# Replacements at the interface of a nanobody designed against Alba

The starting design was a nanobody (VHH) modelled against a largely helical face of Alba, an archaeal DNA/RNA-binding protein. All structures and binding changes described here were predicted by computer, and none was measured in the lab.

Target sequence: MSEPAAIYIGKKSVMNYVLAALLQFDSGAKEVVLKARGRAISKAVDVAEIIKRRLLEDKVEVKDVKIGTELVGEGENARNVSIIEIVLSKKE

Starting design: QVQLVETGGGLVQPGGSLRLSCTASGYTISGSMMNWVRQAPGKGLEWLSGIGSSGKLTYYVDSVKGRFTISRDNAKNTLYLQMNSLQPDDTAVYFCARYGLRGNEIVMGYWGQGTQVTVSS

The predicted pose of the binder on its target:
């Protein structure tokens, strides 16, 4: 089975990522995974909520939310960064 | 050659209605999600509404939900936007568009030259 499409939330507008997710679903994806680190986490939640509550209401659900920590950098400069993965899945 | 041609714009009073049309040639819209975007004077592009490739799903930003209705007639290869309760803030050039993906990011695939909508007394 193919892996879900992954959208990495970055500096672009919330709507950029919303449209990317809509296009993935329209192209036949059954799941889309929103991935974000640090400050982008809030934006990832915004994207998920717009899709779930405003655009695809009863047609998509948040199937899973994973939170965690990723070590970024090397040696003495390594830093812990919060991460989130939000799985959006078509219902049915 | 792919072309998208928007029509139906014009000058209308606040509270009025307009119906925009977008006819495609060289390209069949029936297999694509189609969209309406607009650009107000001095501003960037604003995505307003989309309709899925099957025609069963429609999407609206909050500012136009309830006032605008997107539809498609695949037999005429045409996309529509019915705009009601127009306000001065709706003044813009309106474009129909098909977005593509490069990787997991959107890119503009095709869009037309636009049609001007002006809402003023």
């Amino acid at each position: 089975m193919s892996e879900p499409a992954a959208i990495y939330i970055g500096k672009k507008s919330v709507m950029n990522y919303v449209l990317a997710a809509l296009l993935q679903f329209d192209s036949g994806a059954k799941e889309v995974v929103l991935k974000a680190r640090g400050r982008a986490i809030s934006k990832a939640v915004d994207v998920a909520e717009i899709i779930k509550r405003r655009l695809l209401e009863d047609k998509v659900e948040v199937k899973d939310v994973k939170i965690g920590t990723e070590l970024v950098g090397e040696g003495e400069n390594a830093r812990n960064v919060s991460i989130i993965e939000i799985v959006l899945s078509k219902k049915e | 050659q792919v072309q998208l041609v928007e029509t139906g714009g014009g000058l209308v009073q606040p509270g009025g209605s307009l119906r925009l049309s977008c006819t495609a040639s060289g390209y069949t819209i029936s297999g694509s999600m189609m969209n309406w975007v607009r650009q107000a004077p001095g501003k960037g592009l604003e995505w307003l509404s989309g309709i899925g490739s099957s025609g069963k799903l429609t999407y609206y930003v909050d500012s136009v939900k309830g006032r605008f209705t997107i539809s498609r007639d695949n037999a005429k290869n045409t996309l529509y936007l019915q705009m009601n309760s127009l306000q001065p803030d709706d003044t813009a050039v309106y474009f129909c568009a098909r977005y593509g993906l490069r990787g997991n990011e959107i890119v503009m695939g095709y869009w037309g030259q636009g049609t001007q909508v002006t809402v003023s007394s």

Residues are numbered sequentially along each chain, not by an antibody scheme. The binder's M33, W47, Y59, Y99, L101 and I106 covered a hydrophobic patch formed by target M15, L19, A20, L22, L23, L55 and L56. Around it, binder S53 hydrogen-bonded to target D26, while binder D62 and E105 formed salt bridges with target R54 and K12, respectively. Each trial was made from, and compared with, the best design so far, called the incumbent.

## Trial 1: G100A

Binder G100, in CDR3, grazed target L23. The predicted affinity of the G100A variant, set against the incumbent, came out about even, and the replacement was not kept. A100 made the same marginal contact, suggesting that its methyl group added little. Elsewhere, binder N104 shifted from target A6 and Q24 to Y8, and binder M33 gained a backbone hydrogen bond to target D26.

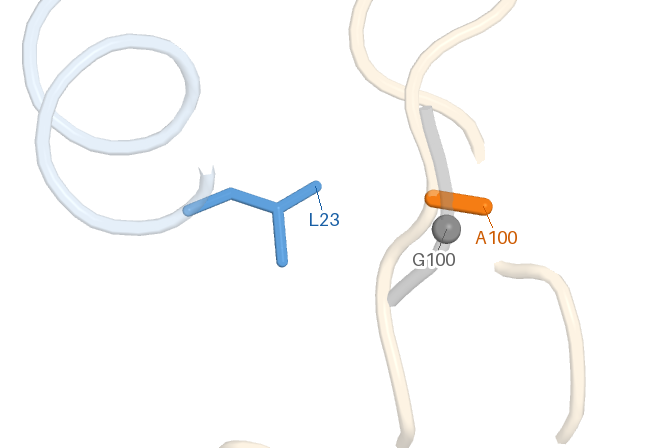
G100A beside target L23, with the old side chain in gray, the new one in orange and the target in blue. Each close-up shows one of several predicted models, with close polar atoms joined by dashes; only those that persist from model to model count as bonds in the text.

## Trial 2: G52Y/Y99T

Binder G52, in CDR2, lightly touched target D26, and Y99, in CDR3, rested against target L19. G52Y/Y99T appeared strongly detrimental to predicted binding and was dropped. The variant could not be placed reliably on the target. A bulky ring at 52 may have crowded the interface, or threonine at 99 may have fallen short of L19, but the two effects were not separated.

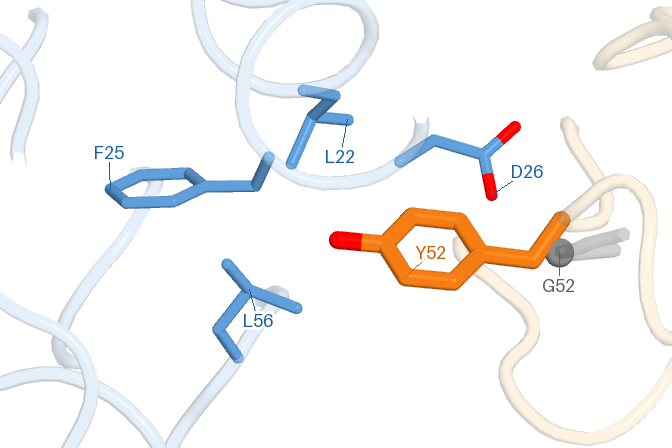
G52Y with target L22, F25, D26 and L56.

## Trial 3: S53Y

Binder S53, in CDR2, hydrogen-bonded to target D26 through both backbone and side chain. Given S53Y, binding was expected to diminish, so serine stayed. No dependable bound structure emerged. Tyrosine carries its hydroxyl much farther from the backbone and probably could not reproduce serine's compact pairing with the carboxylate.

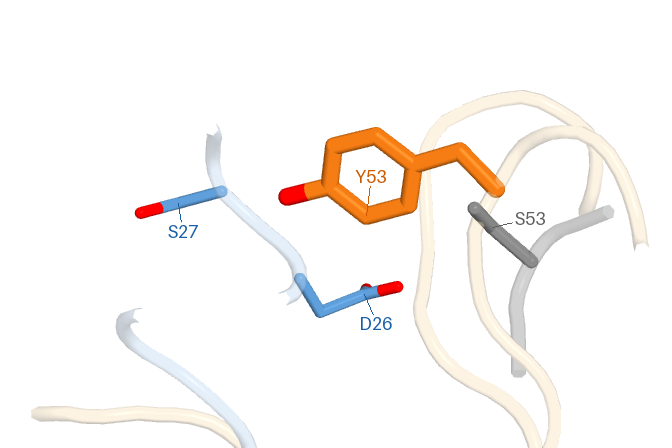
S53Y with target D26 and S27.

## Trial 4: I106P

Binder I106, in CDR3, lay against N16, L19, A20 and L23 of a target helix. The sequence containing I106P was predicted to bind more loosely and was set aside. Its position on the target was uncertain. Proline has less hydrophobic reach, lacks an amide hydrogen and constrains the backbone, any of which could have disturbed the fit.

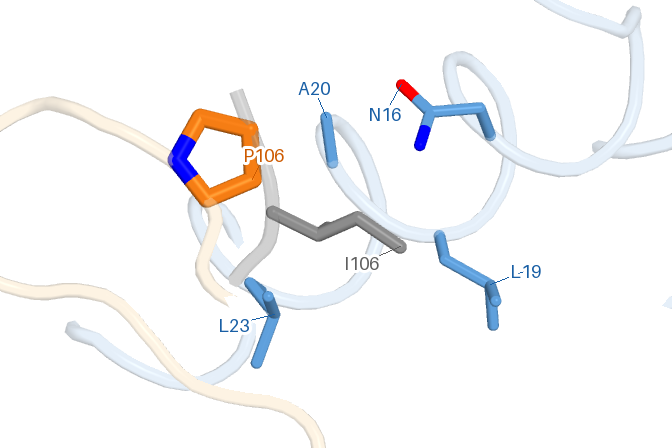
I106P with target N16, L19, A20 and L23.

## Trial 5: N104L

Binder N104, in CDR3, leaned on target A6 and hydrogen-bonded to its backbone and to target Q24. The computed affinity of the N104L variant came out behind that of the incumbent, which was retained. The binding arrangement was unresolved. Leucine's side chain cannot form hydrogen bonds, but whether that or its branched shape mattered was unclear.

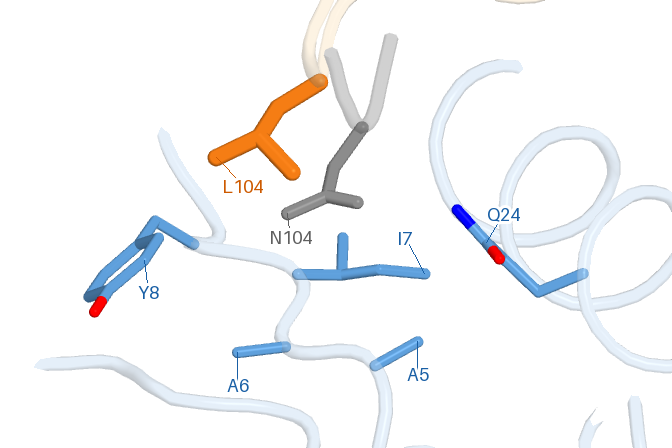
N104L with target A5, A6, I7, Y8 and Q24.

## Trial 6: S32K/N104F

Binder S32, in CDR1, brushed target D26, while N104 bridged target A6 and Q24. S32K/N104F appeared inconsequential for predicted binding and was not carried forward. K32 made no consistent contact, and F104 settled against target Y8. Aromatic packing may have offset the lost hydrogen bonds in a way that leucine could not.

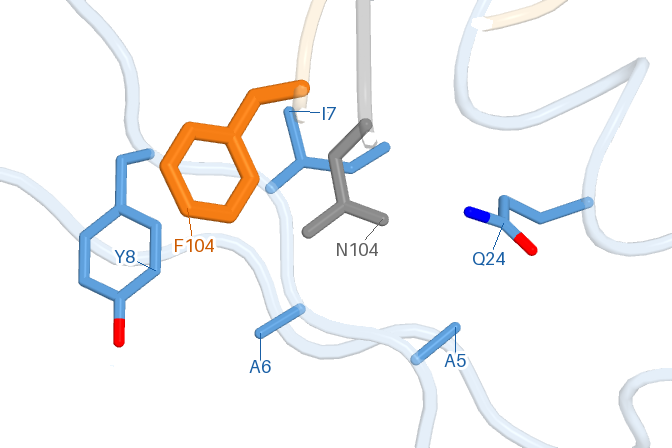
N104F with target A5, A6, I7, Y8 and Q24.

## Trial 7: Y59W/E105W

Binder Y59, in CDR2, sat against target L22, L55 and L56, and E105, in CDR3, paired with target K12. With Y59W/E105W, weaker binding was expected, and both replacements were discarded. The complex could not be modelled with confidence. Tryptophan may have been too large for the leucine cluster or poorly suited beside the lysine, and neither replacement could be singled out.

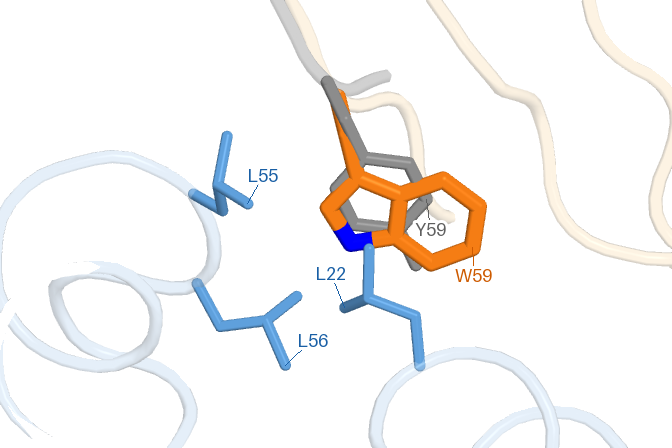
Y59W with target L22, L55 and L56.

## Trial 8: L101V

Binder L101, in CDR3, nestled against target A20, L23 and Q24. The sequence containing L101V was predicted to bind far more loosely, so leucine remained. No reliable placement was found. Valine is also hydrophobic but is shorter and branches nearer the backbone, suggesting that this site depended on reach and shape.

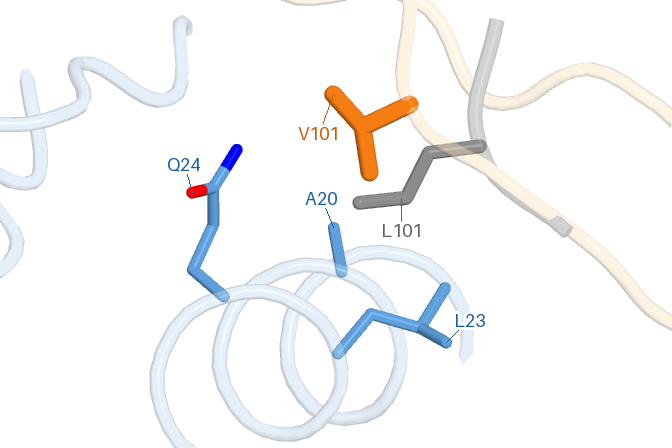
L101V with target A20, L23 and Q24.

## Trial 9: G52S

Binder G52 made only glancing contact with target D26. The predicted affinity of the G52S variant came out ahead, and it became the incumbent. S52 touched D26 just as lightly, so the contacts did not explain the gain. Serine is less flexible than glycine and may have steadied CDR2 beside S53.

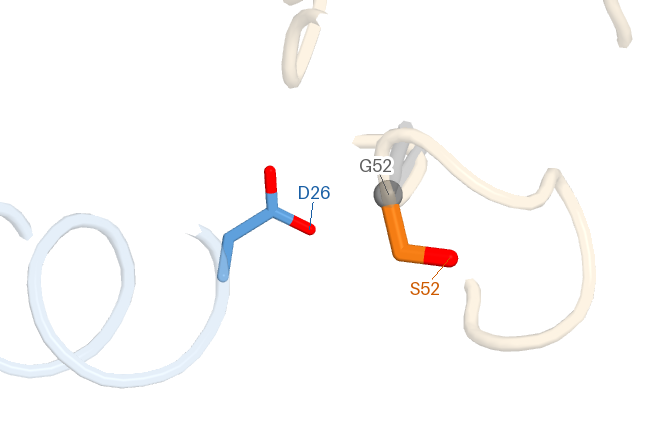
G52S with target D26.

## Trial 10: G100S/G109D

In the binder's CDR3, G100 skimmed target L23, and G109 had no persistent target contact. G100S/G109D appeared beneficial to predicted binding, and both joined G52S in the incumbent. S100 still only skimmed L23, and D109 formed no lasting contact. Binder L101 gained packing against target A20, a contact also seen in the starting design, while N104 lost its packing against target A6 and its hydrogen bond to target Q24. The benefit may have come from an adjustment of the loop, but it could not be assigned to either replacement.

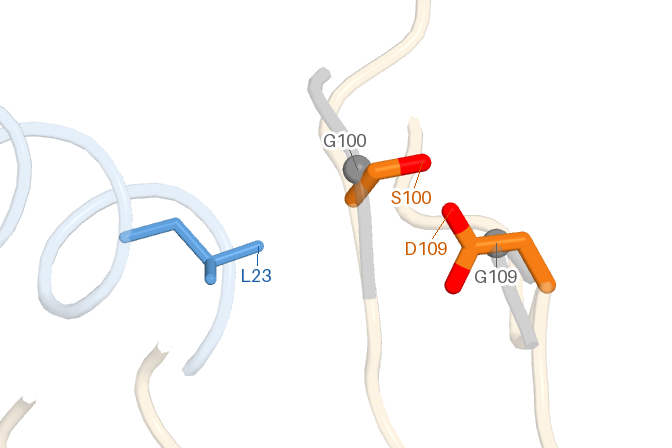
G100S/G109D with target L23.

## Trial 11: E105Q

Binder E105 lay against target K12 and formed a salt bridge with it. Given E105Q, expected binding was essentially unaltered, and glutamate was retained. Q105 kept the packing but lost the salt bridge. The charge pair therefore seemed to contribute little, as often happens where water competes for both partners.

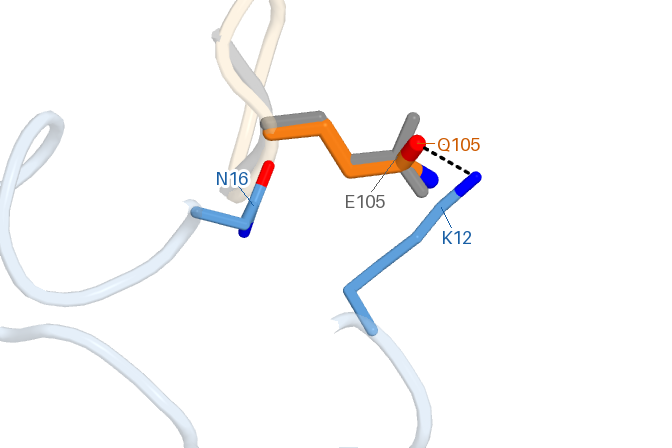
E105Q with target K12 and N16.

## Trial 12: M33N/L101I

Binder M33, in CDR1, covered target L22, L23 and D26, and L101 met target A20, L23 and Q24. The sequence containing M33N/L101I was computed to bind much more loosely and was rejected. Its bound orientation was uncertain. Asparagine is a short, polar partner for two leucines, and isoleucine shares valine's early branching, so either or both could have been responsible.

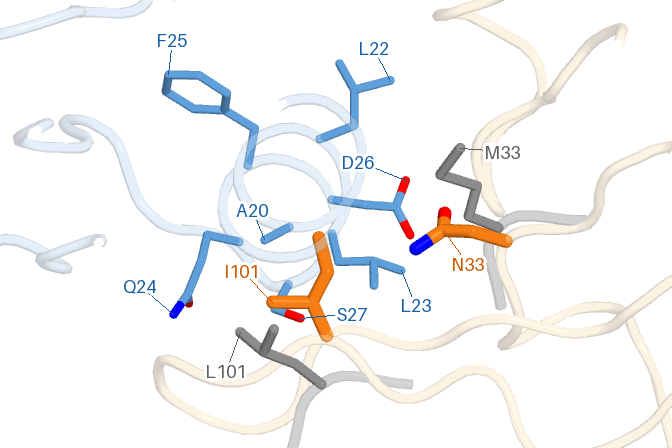
M33N/L101I laid onto the earlier design's pose, with target A20, L22, L23, Q24, F25, D26 and S27.

## Trial 13: N104F

In the incumbent, binder N104 now rested on target Y8 and hydrogen-bonded to its backbone. The predicted affinity of the N104F variant came out about level, and asparagine stayed. F104 only grazed target A6 and A20. The hydrogen bond thus seemed dispensable, and the contacts did not explain why phenylalanine was tolerated where leucine had not been.

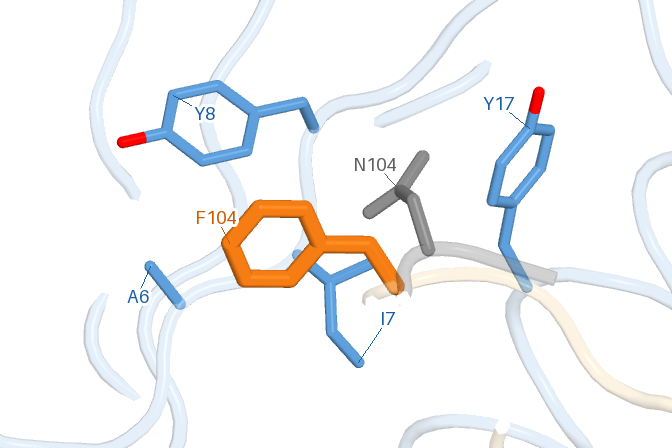
N104F with target A6, I7, Y8 and Y17.

## Trial 14: L101H/I106S

Binder L101 contacted target A20, L23 and Q24, while I106 lay along target N16, L19 and A20, with a backbone hydrogen bond to N16. L101H/I106S appeared highly detrimental to modelled binding and was not kept. No trustworthy complex was obtained. Two more polar side chains probably matched this mostly nonpolar helix face poorly, although their separate shares were unknown.

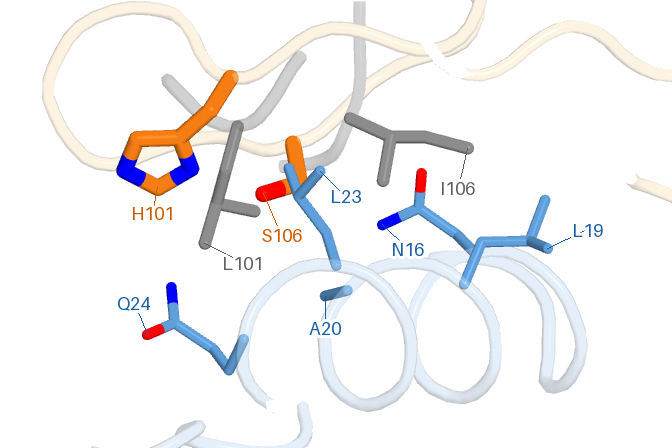
L101H/I106S with target N16, L19, A20, L23 and Q24.

## Trial 15: I106L

Binder I106, against target N16, L19 and A20, was exchanged for its isomer leucine. Given I106L, binding was expected to improve, and the variant became the incumbent. L106 packed against N16 and L19, without the A20 contact or the backbone hydrogen bond. The contacts alone did not account for the gain, but branching farther from the backbone may have eased the fit while preserving hydrophobic bulk.

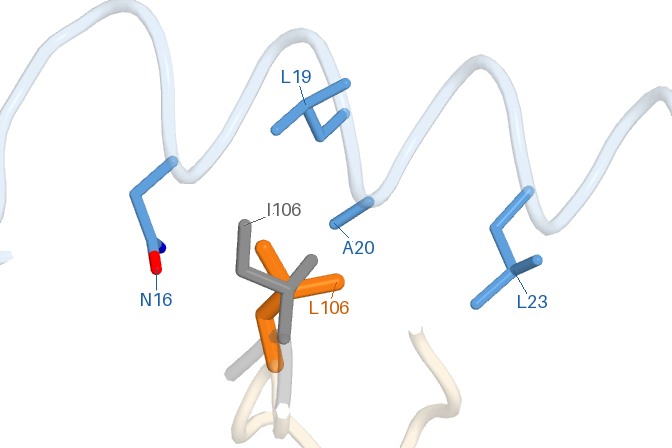
I106L with target N16, L19, A20 and L23.

## Trial 16: S30A

Binder S30, in CDR1, had no stable contact with the target. The sequence containing S30A was predicted to bind about as tightly as the incumbent, which stood. A30 likewise stayed off the interface, suggesting that the hydroxyl had played little part.

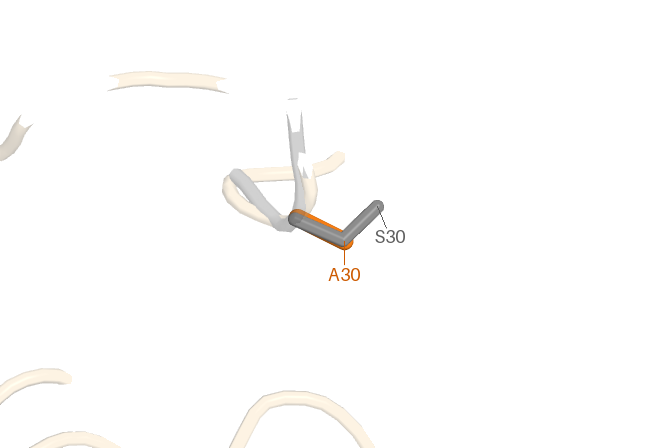
S30A, with no target residue close enough to be drawn.

## Trial 17: L101S

Binder L101 remained seated against target A20, L23 and Q24. The predicted affinity of the L101S variant came out far behind, and leucine was kept. S101 scarcely reached L23 and Q24 and no longer met A20. Together with L101V, this suggested that the site needed a nonpolar side chain long enough to fill it.

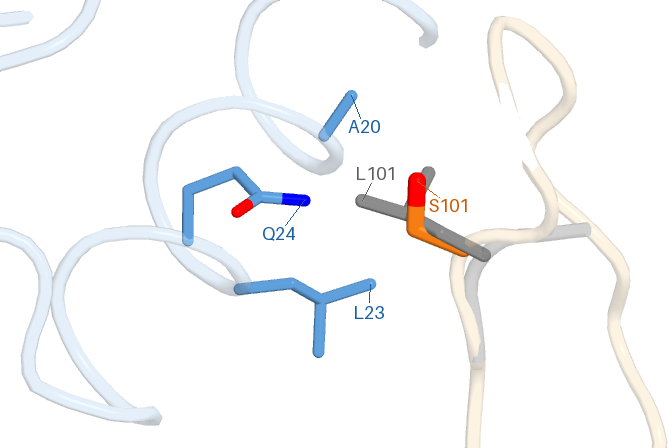
L101S with target A20, L23 and Q24.

## Final design: G52S/G100S/I106L/G109D

The best design overall carried G52S/G100S/I106L/G109D. Its predicted binding was far better than that of the starting design, and its interface was modelled with moderate confidence.

Final sequence: QVQLVETGGGLVQPGGSLRLSCTASGYTISGSMMNWVRQAPGKGLEWLSGISSSGKLTYYVDSVKGRFTISRDNAKNTLYLQMNSLQPDDTAVYFCARYSLRGNELVMDYWGQGTQVTVSS

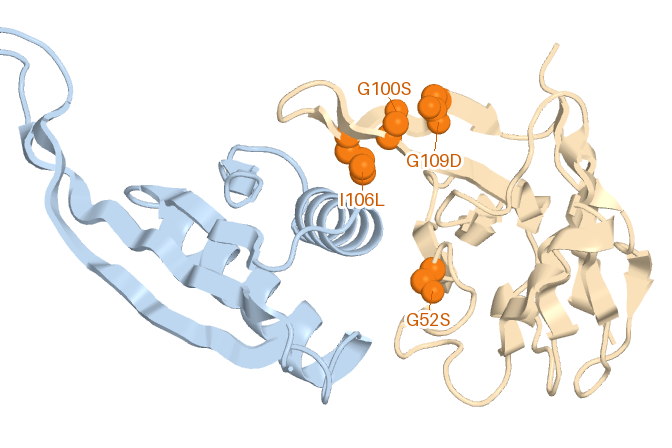
The whole final complex, with the target in pale blue, the binder in pale orange and the side chains that differ from the start as orange spheres.

## What the predictions favored against Alba

The predictions favored well-fitted hydrophobic side chains along the target helix bearing L19, A20 and L23. Leucine at binder position 101 was the clearest requirement, since valine and serine each caused a large predicted loss. At 106, leucine was preferred to isoleucine, and isoleucine to proline. Binder M33, W47, Y59 and Y99 completed the hydrophobic cover, although none was varied alone.

Near target D26, the predictions favored small polar residues, namely serine at binder positions 52 and 53. Binder S100 and D109 were favored as a pair despite little direct contact. The binder's periphery was more permissive, accepting alanine at 30, phenylalanine at 104 and glutamine at 105. The contacts of binder D62 and K65 with target R54, and of binder L57 with target K59, persisted but went untested.

The predictions argued against shorter or polar residues at binder position 101, proline at 106, tyrosine at 53 and leucine at 104. They also disfavored G52Y/Y99T, Y59W/E105W, M33N/L101I and L101H/I106S, each judged only as a pair.